Interviewer: What surface of the target does this binder cover?

Designer: A helical patch, mixing charged and hydrophobic side chains, on the transcription and mRNA export factor SUS1 from Agaricomycetidae. Every structure and binding effect here is computed, not measured.

Interviewer: The target sequence is: MPSKNDTEALYAQVQRKLVESGEWDRIQLILMNKLNESGWTDDLRHRSKENARDMEPLSFRVLLKGLAPHIQTSIPPAIRKEMMAVIRQYVEKQFE

The starting antibody Fv, with VH and VL each numbered sequentially, is: VH: DVQLQESGPSLVKPSQTLSLTCSVTGDSSSIYILSWIRKFPGNRLEYMGYVHKSGRTSYNPSLKSRISITRDTSKNQYYLDLNSVTTEDTATYYCANQSPDYWGQGTLVTVSA VL: DIVLTQSPATLSVTPGNSVSLSCRASQSISFNLHWYQQKSHESPRLLIKYASLLASGIPSRFRGRGRGTRFRLSINSVETEDFGMYFCQQPKSDNRTFGGGTKLEIK

A model of the two together, with the target as the first chain:
């Protein structure tokens, strides 16, 4: 099994190739479009408003910290699966 | 997987309302947006509009005074109503999901006196 | 509305040769462009998503490229089953408009 340092180097290499090719921006666009279509962004907006309602003073950092668990767990499984397939297609293309 | 199928009359008279149903089977919970699209004679496609699972709709501006797209979640059915049709509304009508990678087979509707 | 202009309207090709189809948007749509094939008596079939992503089950002889306002679909070594209509569509706006189509026919 590769060491932690080897794995981190591979991640950095893949990330650099995605950024340099412009595919990172494309992947982010696709993800945001799918999340918007599913209603995820509307739900996040609603939760943000509810969490901010009684906050005094209003703090973005505190609001974000309170939302982070939901953000990490609320992405629909189907969208997660679709995005993994998109990323796989790009990675396979880059290492042909 | 999800399957979509259009149904409704194949012949409608001018000035009447064209009413179609899209029936969804399989993983119906995967549908976030249901779109209606039509193909005219001469092979031109027109996006008609959609309904979102939240109930929000959006319609092609050229149709928005005549079109209504609705849903019945208990039946997994979606509906297209197009009012005051003319012979220029003769087309094959499709429903499709958000991607859209799932399309119905299409139903030809002829508007004729 | 975002207008998509496809060219040429008709493209004649001998099987085995390669072709390229054009779609131009009236304003920048970034990578928000899909390509479809439609054969006679069939529903449209999604070929390419977001300018360049191959849809599930689509042969690798289909390739998409482009960004912004100018997009192309290439078919390498056209096969007899590839003849039919090809459409581009933009999913950026709520009114997800289609191009006028290109007919691919045997030469």
């Amino acid at each position: 099994m590769p060491s932690k340092n080897d794995t981190e180097a591979l991640y950095a290499q893949v990330q650099r190739k995605l950024v340099e090719s412009g595919e990172w921006d494309r992947i982010q666009l696709i993800l945001m479009n799918k999340l918007n279509e599913s209603g995820w962004t509307d739900d996040l907006r609603h939760r943000s408003k509810e969490n901010a309602r009684d906050m005094e003073p209003l703090s973005f950092r505190v609001l974000l910290k309170g939302l982070a668990p939901h953000i990490q767990t609320s992405i629909p499984p189907a969208i997660r699966k679709e995005m993994m397939a998109v990323i796989r297609q790009y990675v396979e293309k880059q290492f042909e | 997987d999800v399957q979509l199928q259009e149904s409704g009359p194949s012949l409608v008279k001018p000035s009447q309302t064209l009413s179609l149903t899209c029936s969804v089977t399989g993983d119906s919970s995967s549908i976030y947006i249901l779109s209606w699209i039509r193909k005219f004679p001469g092979n031109r496609l027109e996006y008609m509009g959609y309904v979102h699972k939240s109930g929000r709709t959006s319609y092609n501006p050229s149709l928005k005074s005549r079109i209504s797209i609705t849903r019945d979640t208990s039946k997994n059915q979606y509906y297209l109503d197009l009012n005051s049709v003319t012979t220029e509304d003769t087309a094959t009508y499709y429903c499709a999901n958000q991607s859209p990678d799932y399309w119905g087979q299409g139903t030809l509707v002829t508007v004729s006196a | 509305d975002i207008v998509l202009t496809q060219s040429p309207a008709t493209l004649s090709v001998t099987p085995g040769n390669s072709v390229s189809l054009s779609c131009r948007a009236s304003q920048s749509i970034s990578f928000n462009l899909h390509w479809y094939q439609q054969k006679s008596h069939e529903s449209p079939r999604l070929l390419i998503k977001y300018a360049s992503l191959l849809a599930s089950g689509i042969p690798s002889r289909f390739r998409g490229r482009g960004r912004g306002t100018r997009f192309r679909l290439s078919i390498n070594s056209v096969e007899t089953e590839d003849f039919g209509m090809y459409f581009c569509q933009q999913p950026k706006s709520d009114n997800r408009t289609f191009g006028g189509g290109t007919k691919l026919e045997i030469k």

VL Leu53 rests against target Val86. What is the net effect of Leu53Ala?

Designer: A large predicted loss in binding, so the parent sequence stands. The variant can't be placed reliably on the target, but alanine is probably too short to keep that hydrophobic contact.

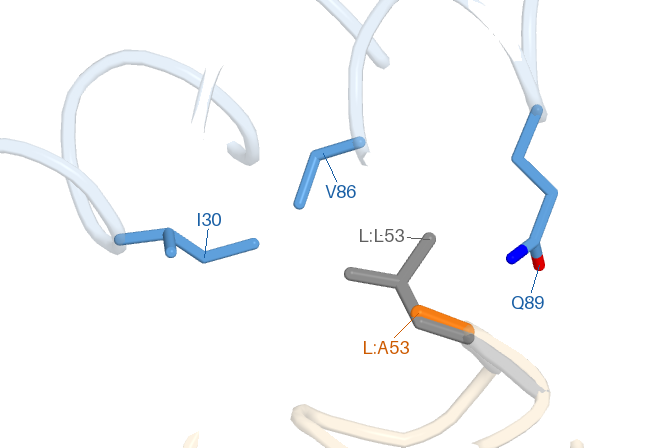
VL Leu53Ala laid onto the parent's pose near target Ile30, Val86 and Gln89, with the old side chain gray, the new one orange and target residues blue. In every panel, a dashed line is a polar contact in that particular model; only those that persist from model to model count as bonds in the text.

Interviewer: VL Phe31 lies against target Arg26 and Leu29. Does Phe31Asp damage binding?

Designer: It does; predicted binding suffers badly, and the replacement is dropped. No dependable pose emerges. A small, charged aspartate is presumably a poor substitute for a broad nonpolar ring.

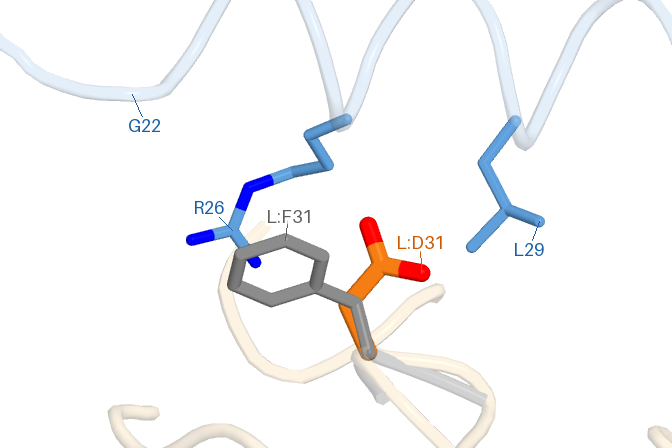
VL Phe31Asp laid onto the parent's pose near target Gly22, Arg26 and Leu29.

Interviewer: VH Gln98 only grazes target Glu37. Would Gln98Asn hurt?

Designer: Yes, it's predicted to hurt greatly, so glutamine stays. The variant's placement is uncertain, and such a faint contact doesn't explain why losing one methylene costs so much.

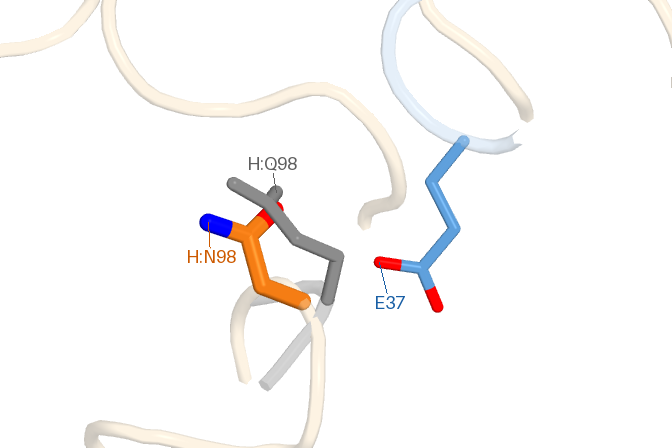
VH Gln98Asn laid onto the parent's pose near target Glu37.

Interviewer: VL Arg96 forms a salt bridge with target Glu37. Which way does affinity move with Arg96His?

Designer: Downward, in the prediction, so arginine remains. There is no trustworthy pose to inspect, but histidine, shorter and mostly neutral, is unlikely to sustain that bridge.

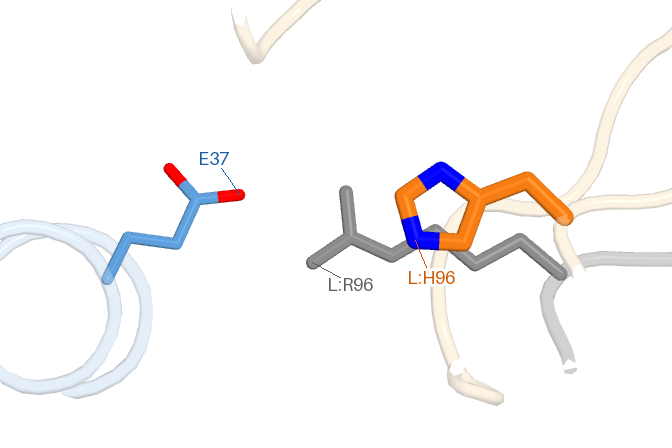
VL Arg96His beside target Glu37.

Interviewer: VH Ile33 touches target Glu37, and VH Lys53 hydrogen-bonds to the backbone of target Ser38. Could Ile33Lys with Lys53Gln boost binding?

Designer: No, the pair is expected to reduce it and isn't kept. The new contacts are unclear. Disturbing the backbone bond might matter, but neither replacement is tested alone.

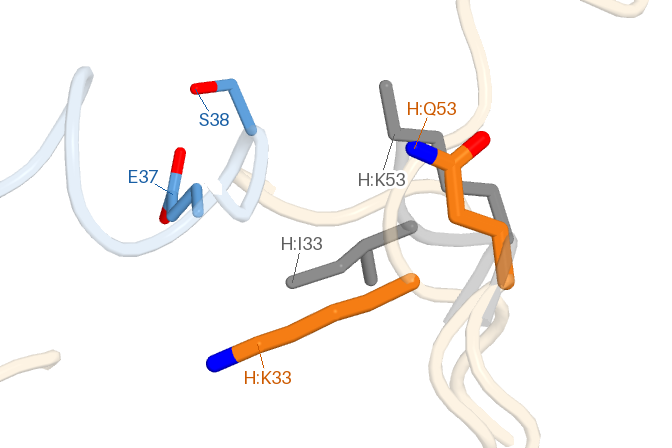
VH Ile33Lys and Lys53Gln with target Glu37 and Ser38.

Interviewer: Now VH Ile33Lys, beside target Glu37, comes with VH Pro100Ser, where proline has no lasting target contact. Help, hindrance or neither?

Designer: Neither, really: predicted binding is about the same, and the parent sequence stays. Lysine lies against Glu37 as isoleucine does, without a salt bridge, so opposite charges nearby needn't pair. A bridge does appear between VL Arg67 and target Asp25, with no evident net benefit.

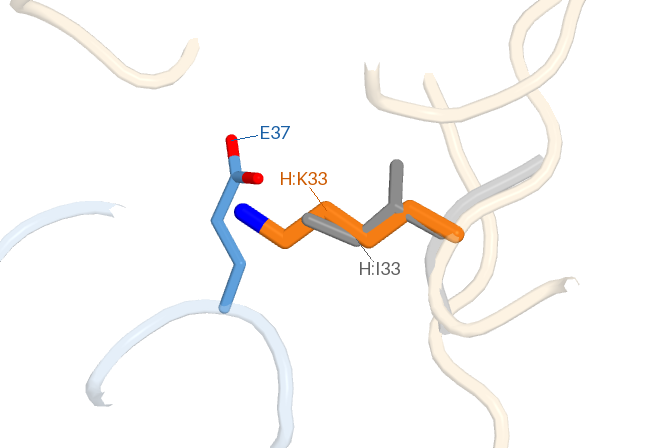
VH Ile33Lys beside target Glu37.

Interviewer: VH His52 hydrogen-bonds to the backbone of target Glu37. What is the net effect of His52Arg?

Designer: A predicted gain, and this variant becomes the parent sequence. Arginine bonds to the backbone of target Asn36 instead. VH Gln98 settles against Glu37, while VL Asn32 and Tyr50 take over contact with target Leu29 from VL Phe31. Arginine's reach and positive charge may suit the surroundings of Glu37.

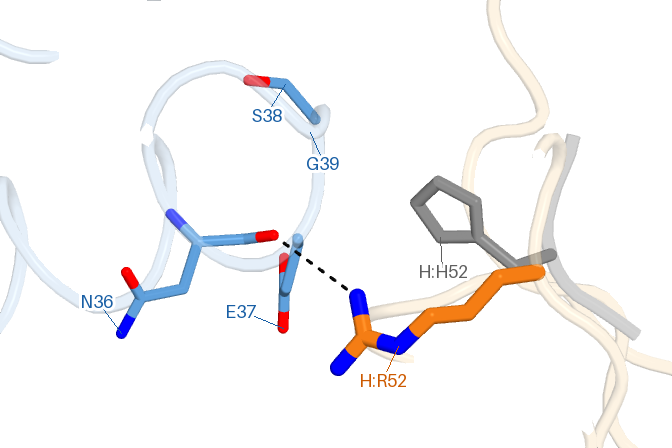
VH His52Arg with target Asn36, Glu37, Ser38 and Gly39.

Interviewer: VL Ser52 hydrogen-bonds to target Arg26, while VL Leu54 now has no consistent contact. Does Ser52Asp with Leu54Tyr damage binding?

Designer: It doesn't; modelled binding improves, and both carry forward. Aspartate forms salt bridges with target Arg26 and Lys93, and tyrosine makes a backbone hydrogen bond with target Gln89. The pose shifts: VH Tyr32 gains target Ile79 and Glu82, and VH Arg52 meets Glu37. Meanwhile VH Gln98 leaves Glu37, and VL Asn32 leaves target Leu29 and Asn33. An acid between two basic residues is a plausible reason, though the credit can't be divided.

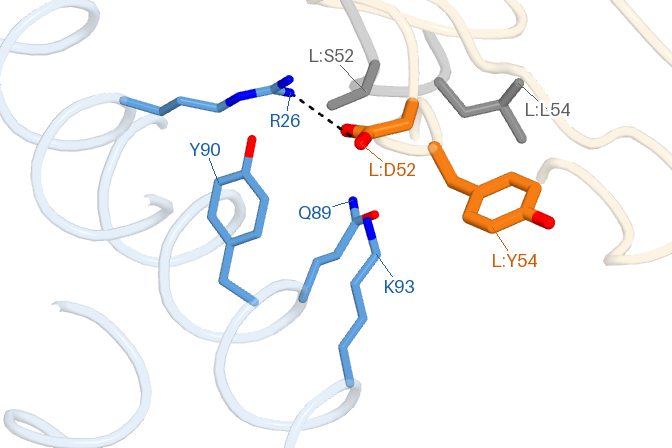
VL Ser52Asp and Leu54Tyr with target Arg26, Gln89, Tyr90 and Lys93.

Interviewer: VL Phe31 now covers target Arg26, Leu29 and Ile30. Could Phe31Glu strengthen binding?

Designer: No, it's predicted to weaken it sharply, so phenylalanine stays. Glutamate lies along Arg26 with a salt bridge and a backbone hydrogen bond, and the like charge of VL Arg67 is no longer close to Arg26. But this position loses Leu29 and Ile30, and that hydrophobic packing apparently outweighs the better charge pairing.

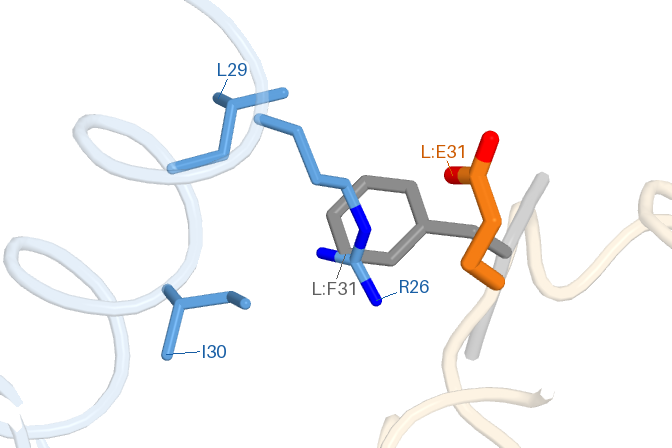
VL Phe31Glu with target Arg26, Leu29 and Ile30.

Interviewer: VH Tyr32 touches target Glu37, Ser38 and Ile79 and hydrogen-bonds to Glu82. VL Tyr50 sits on target Ile30. Your verdict on VH Tyr32Leu with VL Tyr50Val?

Designer: A major predicted hindrance, and both are discarded. Leucine contacts target Pro76, Ala78 and Ile79 without the Glu82 bond, while valine trades Ile30 for a backbone hydrogen bond with target Arg26. VH Arg52 gains a bond to the Glu37 backbone and a salt bridge with target Asp42. These seem not to compensate for the missing rings, though either replacement could dominate.

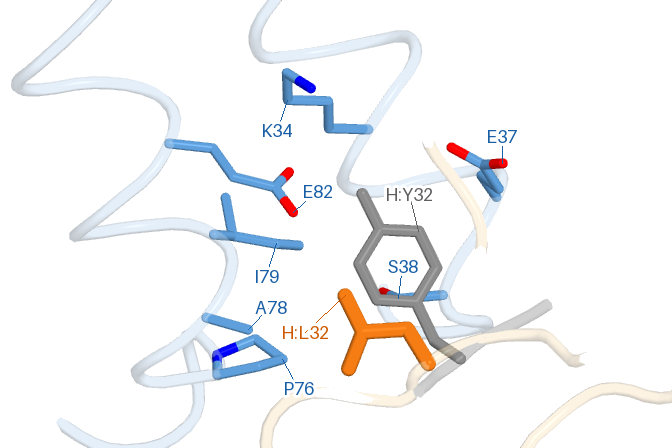
VH Tyr32Leu with target residues including Glu37, Ser38, Pro76, Ala78, Ile79 and Glu82.

Interviewer: VL Asn32 currently has no stable partner on the target. What does Asn32Trp do overall?

Designer: It gives a net gain in computed binding and joins the parent sequence. Tryptophan spreads across target Leu29, Ile30 and Asn33, and VL Tyr50 gains a hydrogen bond to target Lys34. The large ring probably covers nonpolar surface that asparagine leaves unused.

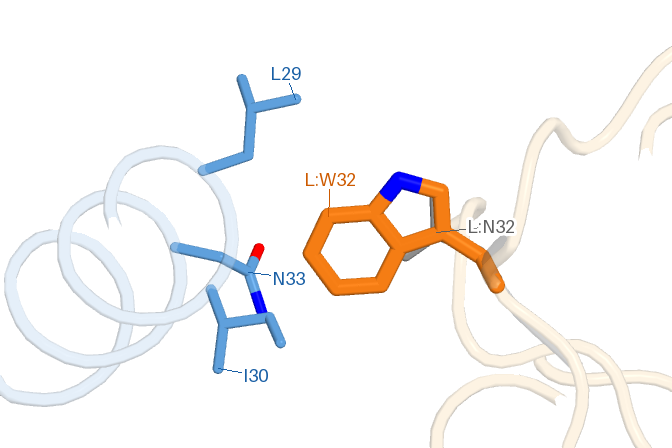
VL Asn32Trp with target Leu29, Ile30 and Asn33.

Interviewer: VL Leu53 now nestles against target Val86, Gln89 and Tyr90. Is Leu53Trp damaging?

Designer: It is; modelled binding suffers severely, and leucine stays. No reliable pose shows why. Since alanine also fares badly, this spot seems to need a side chain of about leucine's size and shape.

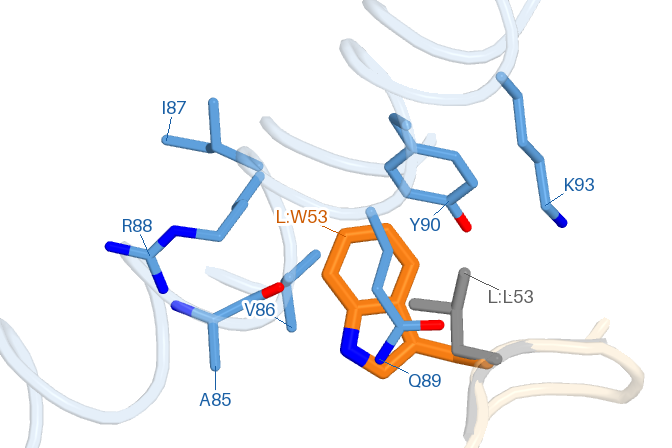
VL Leu53Trp laid onto the parent's pose near target residues including Val86, Gln89 and Tyr90.

Interviewer: VL Tyr54 has that backbone hydrogen bond with target Gln89. Would Tyr54Phe hurt?

Designer: No, no real effect is predicted, and the parent sequence keeps tyrosine. Phenylalanine makes the same backbone bond, which suggests the hydroxyl is dispensable here.

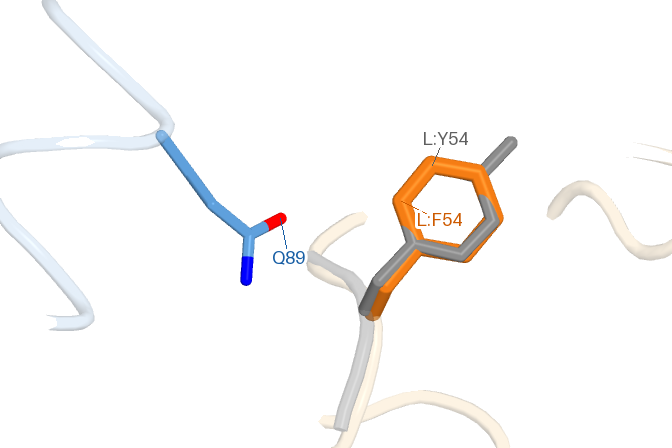
VL Tyr54Phe beside target Gln89.

Interviewer: VH Arg52 bonds to the backbone of target Asn36 and touches Glu37, while VL Phe31 covers target Arg26, Leu29 and Ile30. Where does affinity go with VH Arg52His plus VL Phe31Gln?

Designer: Downward, as computed, so neither is kept. Histidine returns to the Glu37 backbone, and glutamine holds only Arg26. VH Tyr32 loses target Glu37 and Glu82, although VL Lys49 bridges to Glu82, VL Tyr50 leans on target Lys34, and VL Tyr54 on target Gln89. The earlier variants suggest both replacements could contribute.

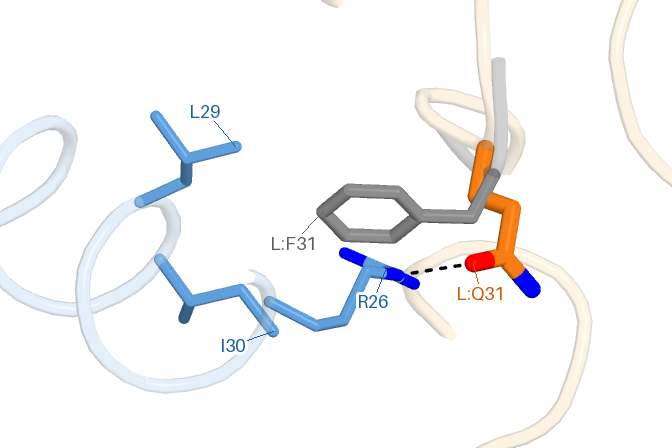
VL Phe31Gln with target Arg26, Leu29 and Ile30.

Interviewer: VL Asp52 bridges target Arg26 and Lys93. Could Asp52Glu boost binding?

Designer: No, binding is expected to stay level, so aspartate remains. Glutamate keeps both salt bridges and adds a hydrogen bond to target Tyr90. The charge appears to matter more than the length.

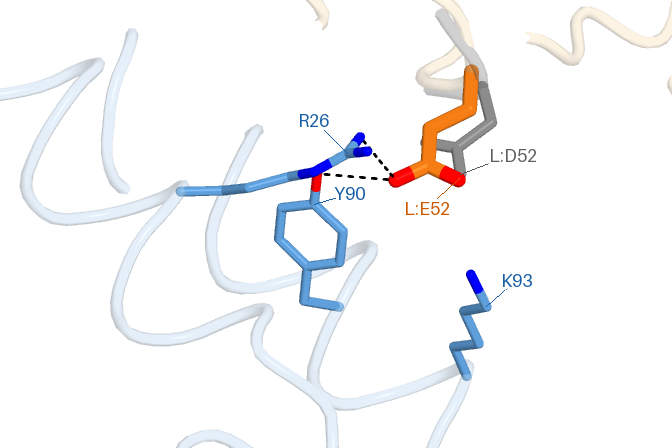
VL Asp52Glu with target Arg26, Tyr90 and Lys93.

Interviewer: With VL Phe31 on target Arg26, Leu29 and Ile30, is Phe31Tyr a help, a hindrance or neither?

Designer: A predicted hindrance, so it isn't adopted. Tyrosine retains only Arg26. Elsewhere, VL Tyr50 gains a backbone hydrogen bond with Arg26, and VH Tyr32 loses its packing against target Glu82. Like the other polar replacements here, the added hydroxyl may be poorly suited to lying against Leu29 and Ile30.

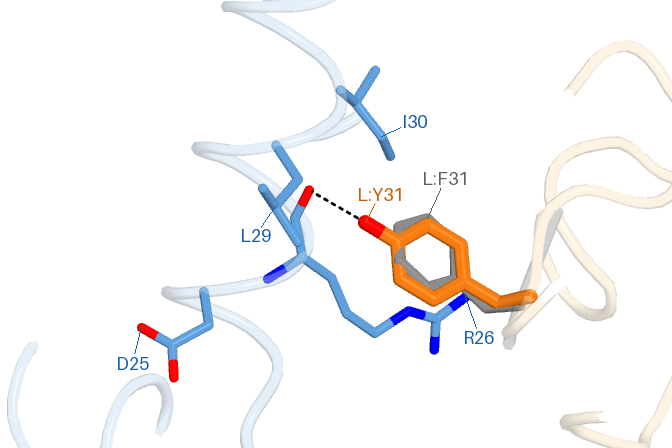
VL Phe31Tyr with target Asp25, Arg26, Leu29 and Ile30.

Interviewer: Which design comes out best overall?

Designer: The one carrying VH His52Arg with VL Asn32Trp, Ser52Asp and Leu54Tyr. It is predicted to bind far better than the start, with moderate confidence in the modelled interface.

Its sequence is: VH: DVQLQESGPSLVKPSQTLSLTCSVTGDSSSIYILSWIRKFPGNRLEYMGYVRKSGRTSYNPSLKSRISITRDTSKNQYYLDLNSVTTEDTATYYCANQSPDYWGQGTLVTVSA VL: DIVLTQSPATLSVTPGNSVSLSCRASQSISFWLHWYQQKSHESPRLLIKYADLYASGIPSRFRGRGRGTRFRLSINSVETEDFGMYFCQQPKSDNRTFGGGTKLEIK

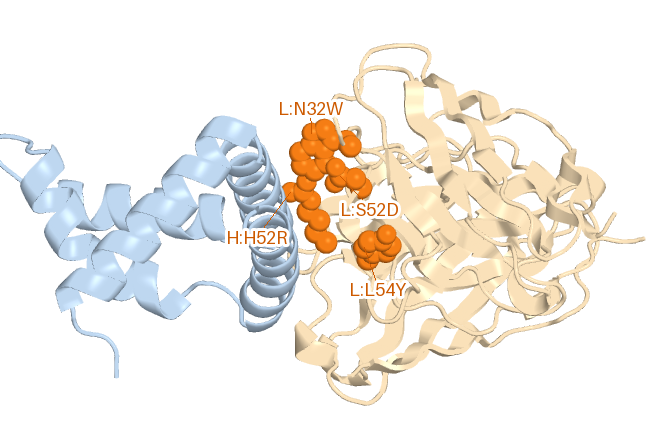
The whole final complex, with the target pale blue, the binder pale orange and side chains that differ from the start as orange spheres.

Interviewer: So what does this target want from a binder?

Designer: The predictions favor hydrophobic rings over target Leu29 and Ile30, supplied by VL Phe31 and Trp32, and a medium-sized nonpolar side chain, VL Leu53, against target Val86. Around these, they favor matched charges: either acid at VL 52 for target Arg26 and Lys93, VL Arg96 for target Glu37, and VH Arg52 reaching the Asn36 backbone beside it.

They also favor keeping VH Gln98 and Tyr32, which both hydrogen-bond to target Glu82 in the final model, and VL Tyr50 at target Ile30 and Lys34, though those tyrosines are only tested together. VL 54 accepts tyrosine or phenylalanine. The changes to avoid are shrinking VL Leu53 to alanine or enlarging it to tryptophan, shortening VH Gln98, giving up the VL Arg96 charge, and making VL 31 polar, even for a new salt bridge.